# Binding a bacterial DUF1801 domain

A tyrosine projects from a loop of the target, a bacterial DUF1801 domain-containing protein, beside strands bearing aromatic and charged side chains. A 70-residue minibinder is modelled against this site. Every structure and outcome here is computed, not measured.

Target: MTTDAVAALLEDIRVLGENQHQLVQTVRMHLCHLFPAIKEEVKYGGIVFSQDGPFCGVYAYTQHVSVELSQGAKIRDAWGFLQGSGQFRRHLKLRCMADVAQQHLDDYLLLAYQATKH

Starting binder: RTVREKARESYDEVVEETGLSLAQIERIFEFAIAQGLLDDSNDEDEVAEALSRLAASADDDPELRAVVAQ

A model of the two together, with the target as the first chain:
Amino acid sequence: MTTDAVAALLEDIRVLGENQHQLVQTVRMHLCHLFPAIKEEVKYGGIVFSQDGPFCGVYAYTQHVSVELSQGAKIRDAWGFLQGSGQFRRHLKLRCMADVAQQHLDDYLLLAYQATKH
Amino acid sequence: RTVREKARESYDEVVEETGLSLAQIERIFEFAIAQGLLDDSNDEDEVAEALSRLAASADDDPELRAVVAQ
Repeated sequence: MTTDAVAALLEDIRVLGENQHQLVQTVRMHLCHLFPAIKEEVKYGGIVFSQDGPFCGVYAYTQHVSVELSQGAKIRDAWGFLQGSGQFRRHLKLRCMADVAQQHLDDYLLLAYQATKH
Repeated sequence: RTVREKARESYDEVVEETGLSLAQIERIFEFAIAQGLLDDSNDEDEVAEALSRLAASADDDPELRAVVAQ
């Protein structure tokens, strides 16, 4: 499941911060649970996730983890947590573990995948 | 403030942190905009961090390596 490149990136993220490492690992676990056949690839200094094409990515910053949704602009944002103003992409900012549930991560991940199919 | 204005305020710091030229950092910024990795919703700190992250990963990312090599 984890490639050498992903493992190396995760160690770089651990050096950046244990909170960011924990959040990235949590996002990965949620994606693997929701999408058992998901593929991971290191790109742009983060992890891009693909099932029938790429649909999201995760990027660590010093104060948060960003979950980027490739077609997030197509999502009707019922909870109001999506950020971004571009033509296609939106993102969630996760600052702590509680944000995973509070910002409805699993719901957004499912919607992000569905957005790539329509 | 636009993401371009935020990026310009960060360029000297990013150049110092990465050792890349200003022209290389500008190309990385334009790549980030084209890919949708940055937009106006990003604050100054996020823009600087994204530019530094992209620059640091360029040797291992073929698309970024090509951008930096221009």

Mutations always belong to the binder. Each variant is compared with the baseline, the best design so far.

## Q35V+D40A+A50V+D61A

Q: Q35 hydrogen-bonds to target Y44 and R89, and D61 to that tyrosine's backbone. D40 and A50 graze target S85 and Y61, respectively. How do nonpolar replacements fare?

A: They come out far behind in the prediction, with no reliable docking. Lost hydrogen bonds may contribute, but no mutation is isolated.

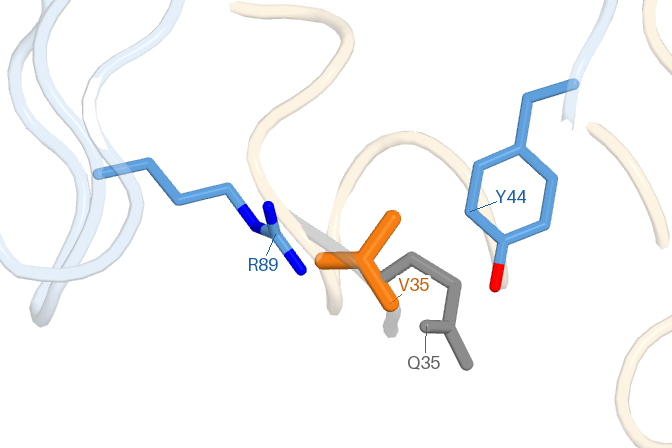
Q35V near target Y44 and R89, with the old side chain gray, the new orange and target residues blue. These views use one predicted model apiece and draw its polar contacts as dashes; the text follows the consensus of the predictions, so the two can differ.

## L54M

Q: L54, in helix 3, rests against target Y44. What does methionine do here?

A: It is predicted to strengthen binding and enters the baseline. M54 keeps the contact, and binder E63 also settles against the ring, although binder R53 loses its hydrogen bond to the tyrosine's backbone. Flexible methionine may fit the ring better.

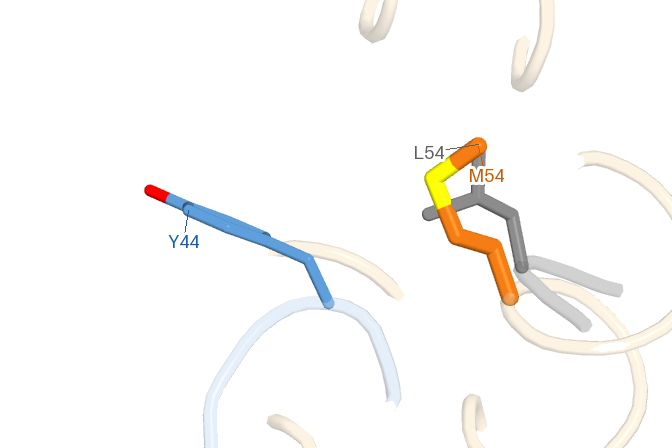
L54M beside target Y44.

## D39E

Q: Loop residue D39 touches target G84 and S85 and hydrogen-bonds to the backbone of S85 and G86. What if it is longer?

A: The variant falls far behind in the prediction. E39 bonds to target S85 but loses G86, while binder R53 leaves target Y59. The extra carbon may fit poorly in this version of the loop.

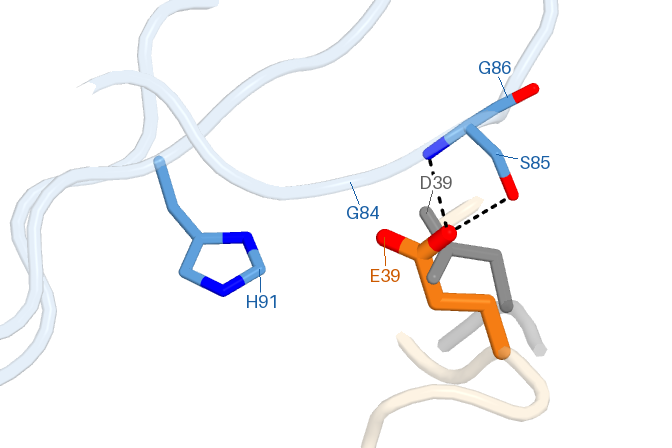
D39E with target G84, S85, G86 and H91.

## I33V+Q35K+D39E+N42R

Q: I33 has no lasting target contact, Q35 makes a backbone hydrogen bond with target R89, D39 holds the target's G84–G86 loop, and N42 brushes target H91. What do these mutations do together?

A: They come out ahead in the prediction and are all kept. R42 forms a salt bridge with target E68, and both lies against and hydrogen-bonds to H91. K35 adds contact with target Y44, E39 bonds to target S85, and binder D43 pairs with target K93. Arginine's reach and charge may outweigh a cost from E39, though credit remains uncertain.

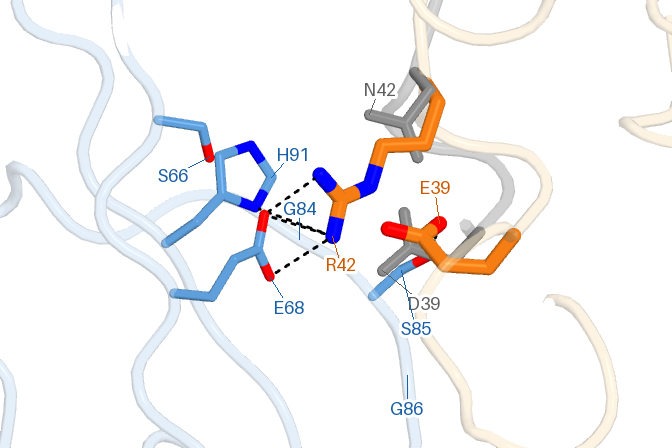
D39E+N42R with target E68, G84–G86 and H91.

## D45Q+S57A

Q: In helix 3, D45 makes no regular target contact, while S57 hydrogen-bonds to the backbone of target G45. What follows from replacing both?

A: The pair is predicted to strengthen binding and joins the baseline. Q45 grazes target T62 and Q63, and A57 only brushes G45. Binder K35 gains a hydrogen bond to target Y44, and binder L37 reaches target Y59 and E68, so slight reseating may explain the gain.

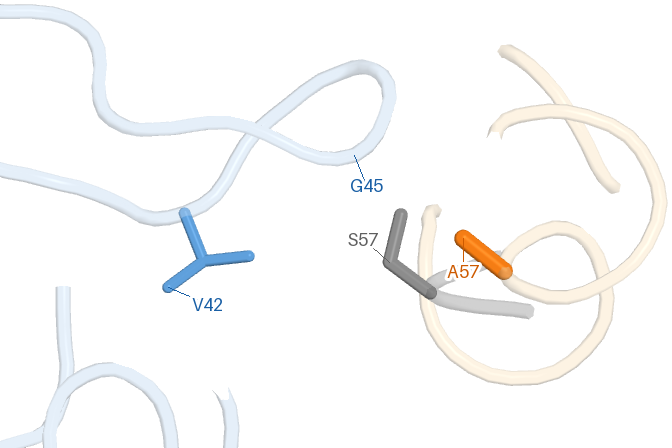
S57A near target V42 and G45.

## L37Q+A50W+D61E+E63Y

Q: L37 lies among target Y44, Y59, E68 and R89, and A50 against target Y61. D61 and E63 hydrogen-bond to target Y44, with E63 also pairing with target K43. How does this combination fare?

A: It lands far behind in the prediction, without a dependable placement. Polarity at 37, crowding at 50 and the lost salt bridge are all possible causes.

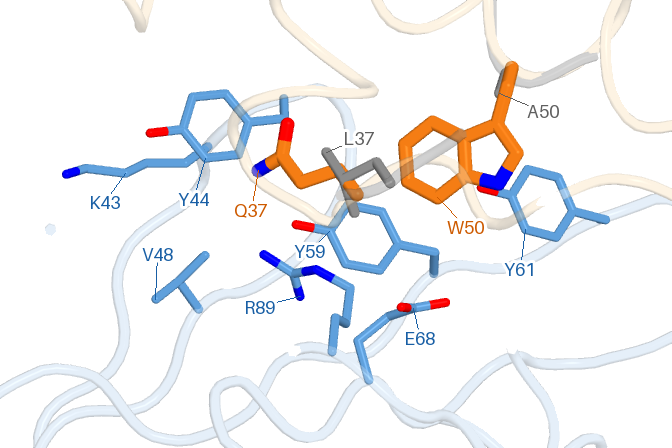
L37Q+A50W laid onto the earlier design's pose, near target Y44, Y59, Y61 and R89.

## L37W+E39D+E49M+L64A

Q: L37 and L64 both contact target Y44, E39 bonds to target S85, and E49 touches target Y61 and hydrogen-bonds to T62. What is the effect?

A: Binding is predicted to weaken greatly. W37, A64 and binder F31 and K35 all lose target Y44, though binder R53 and A57 move against it. M49 cannot keep the bonds to target T62. Disturbing the tyrosine's surroundings probably contributes.

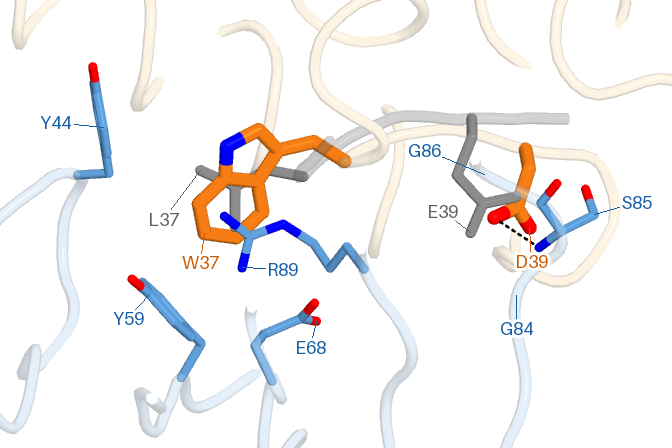
L37W+E39D with target Y44, Y59, G84–G86 and R89.

## D40Y+E46Y+R53K+A57G

Q: E46 contacts target Y61 and H64 and forms a salt bridge with K93, near the like-charged E68. D40 brushes target S85, while R53 and A57 touch target G45. Where does this variant stand?

A: Far behind in the prediction, with no trustworthy complex. Y46 cannot form the salt bridge, and glycine may loosen helix 3, but these effects are inseparable here.

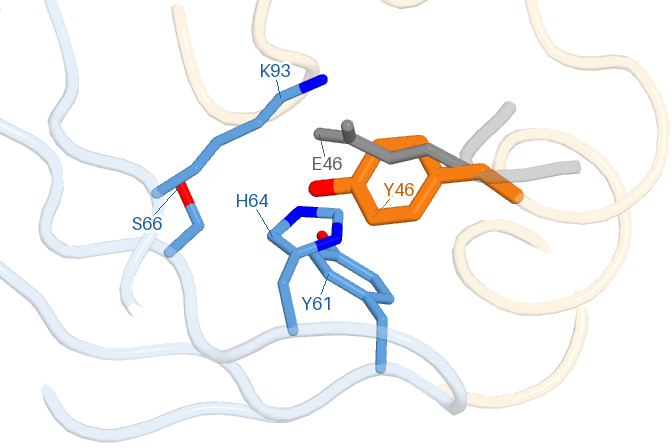
E46Y laid onto the earlier design's pose, near target Y61, H64, S66 and K93.

## F29L+E39D

Q: F29, in helix 2, has no lasting target contact. E39 touches target G84 and bonds to S85. What does shrinking both do?

A: It is predicted to weaken binding. D39 only skims the target loop, binder K35 no longer rests on target Y44, and binder L37 loses target E68 and R89. Either mutation could shift the binder's loop.

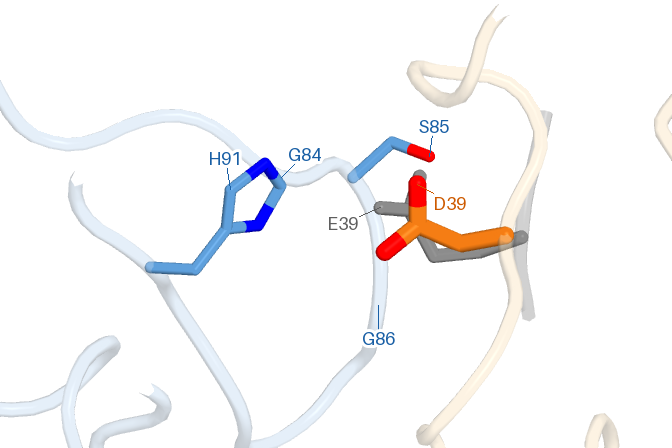
E39D beside target G84, S85, G86 and H91.

## E46Q

Q: E46 meets target Y61, H64 and K93, with E68 nearby. What happens with a neutral residue of similar shape?

A: The variant comes out far behind in the prediction and has no reliable docking. With size nearly unchanged, the negative charge that pairs with target K93 is probably what matters.

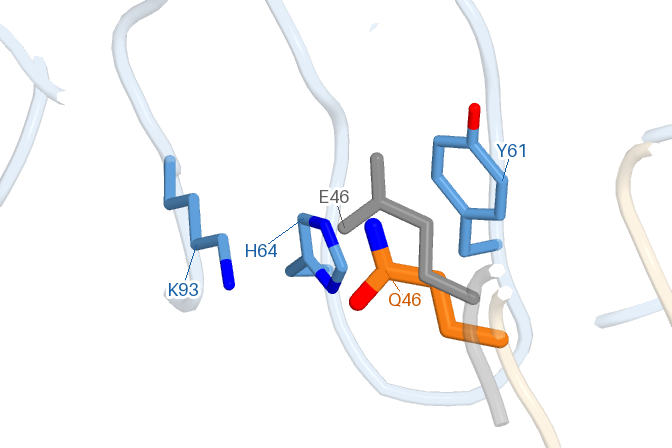
E46Q with target Y61, H64 and K93.

## Y11L+D60S

Q: Neither Y11 in helix 1 nor D60 in helix 3 keeps contact with the target. Does replacing them matter?

A: The prediction stays about level, and the baseline stands. Both replacements also stay off the interface, which likely explains why.

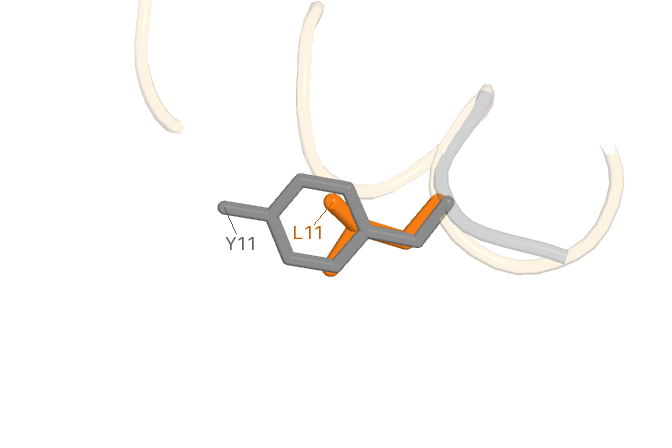
Y11L, with no target residue close enough to draw.

## E39D+A48Y+S52V+D59P

Q: E39 touches target G84 and bonds to S85, whereas A48, S52 and D59 in helix 3 have no regular target contacts. What results?

A: This variant comes out ahead in the prediction and becomes the baseline. D39 keeps both partners, binder D40 gains a backbone hydrogen bond with target S85, and binder R53 again bonds to the backbone of target Y44. Binder D43 loses target K93. The helix mutations still make no steady contact, so any benefit from them is presumably indirect.

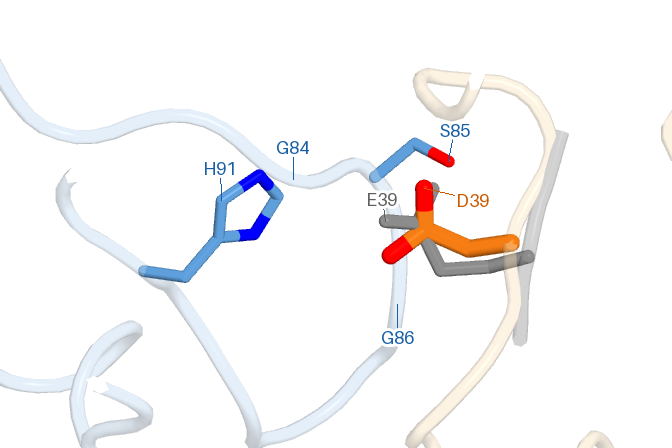
E39D alongside target G84, S85, G86 and H91.

## R53N

Q: R53 lies against target G45 and Y59 and bonds to the backbone of Y44. What does the shorter asparagine do?

A: Predicted binding is essentially unchanged, so R53 stays. N53 only grazes target A60 and Y61, and binder D39 loses its hold, while binder A50 gains target Y61. These contacts do not readily explain the tie.

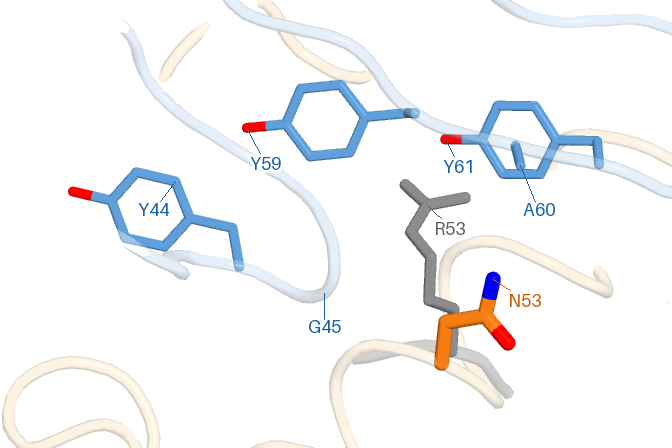
R53N near target Y44, G45, Y59, A60 and Y61.

## D39H+E49A+R53L+L64F

Q: D39 bonds to target S85 and E49 to target T62, while R53 and L64 contact target Y44. How does the binder take these mutations?

A: They are predicted to weaken binding sharply, leaving no credible placement. A49 cannot make glutamate's hydrogen bonds and F64 may crowd the tyrosine, but neither is tested alone.

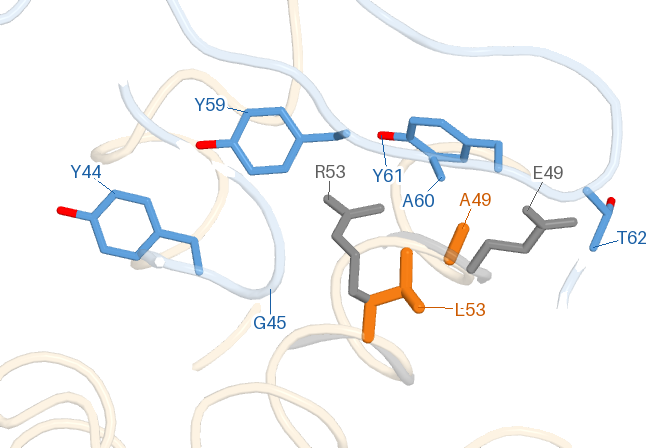
R53L+E49A laid onto the earlier design's pose, near target Y44, Y59, Y61 and T62.

## R42S

Q: R42 pairs with target E68 and engages H91. What does serine do in its place?

A: It puts the design far behind in the prediction. S42 has no lasting target contact, and binder S41 leaves target G84. Like the original asparagine, serine appears to lack the reach and charge this spot favors.

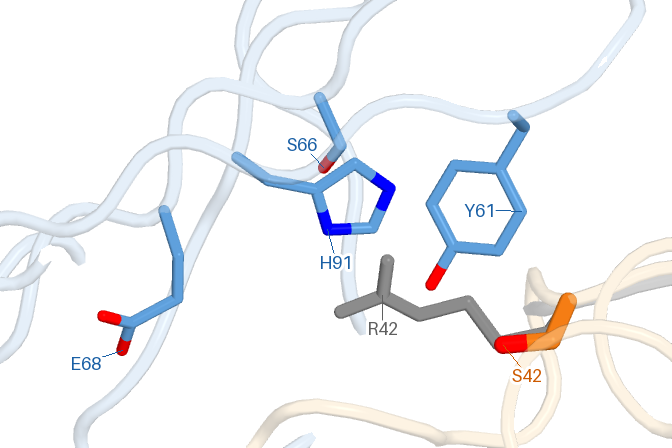
R42S with target Y61, S66, E68 and H91.

## G36P+L37Y+E46R+E49Q

Q: G36 brushes target R89, and L37 contacts target Y44, Y59 and R89. E46 pairs with target K93, and E49 bonds to target T62. What is the outcome?

A: The prediction places this variant far behind, with no dependable complex. R46 may repel target K93, consistent with the other replacements at 46, and proline may distort the binder's loop.

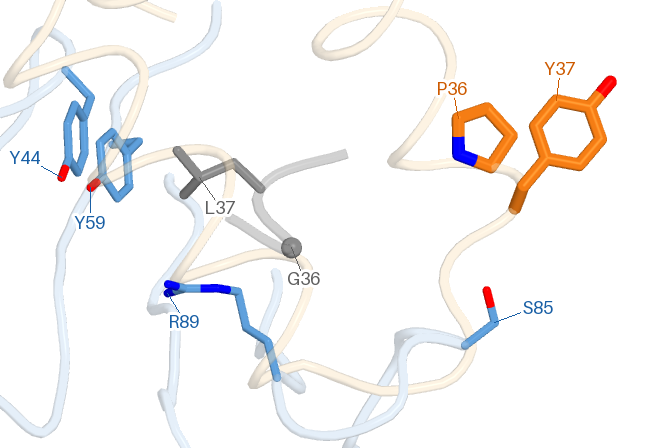
L37Y+G36P laid onto the earlier design's pose, near target Y44, Y59, S85 and R89.

## The resulting design

The best design carries I33V+Q35K+N42R+D45Q+A48Y+S52V+L54M+S57A+D59P. It comes out far ahead of the start in the prediction, with a confidently modelled interface.

Final binder: RTVREKARESYDEVVEETGLSLAQIERIFEFAVAKGLLDDSRDEQEVYEALVRMAAAAPDDPELRAVVAQ

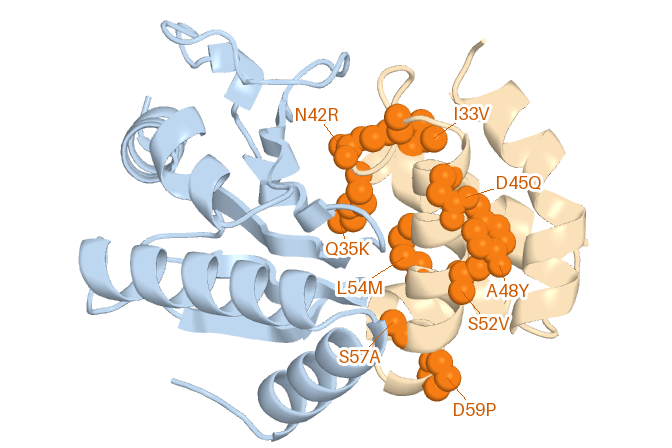
The final complex, with the target pale blue, the binder pale orange and side chains differing from the start as orange spheres.

## What this target wants

The predictions favor surrounding target Y44 with nonpolar binder side chains: F31, L37, L64 and M54, where methionine outperforms leucine. Binder D61 and E63 add hydrogen bonds there, and E63 pairs with target K43.

They also favor an acid at binder position 46 for target K93, and a long, positive side chain at 42 for target E68 and H91. Single mutations support both. Binder E49 suits target T62, although it is only changed in combinations.

An acid at binder position 39 meets target S85, with the preferred length seemingly dependent on context, and position 53 tolerates asparagine. The predictions argue against neutralizing E46 or shortening R42 and, less certainly, against bulky or polar replacements for L37 or stripping contacts from target Y44.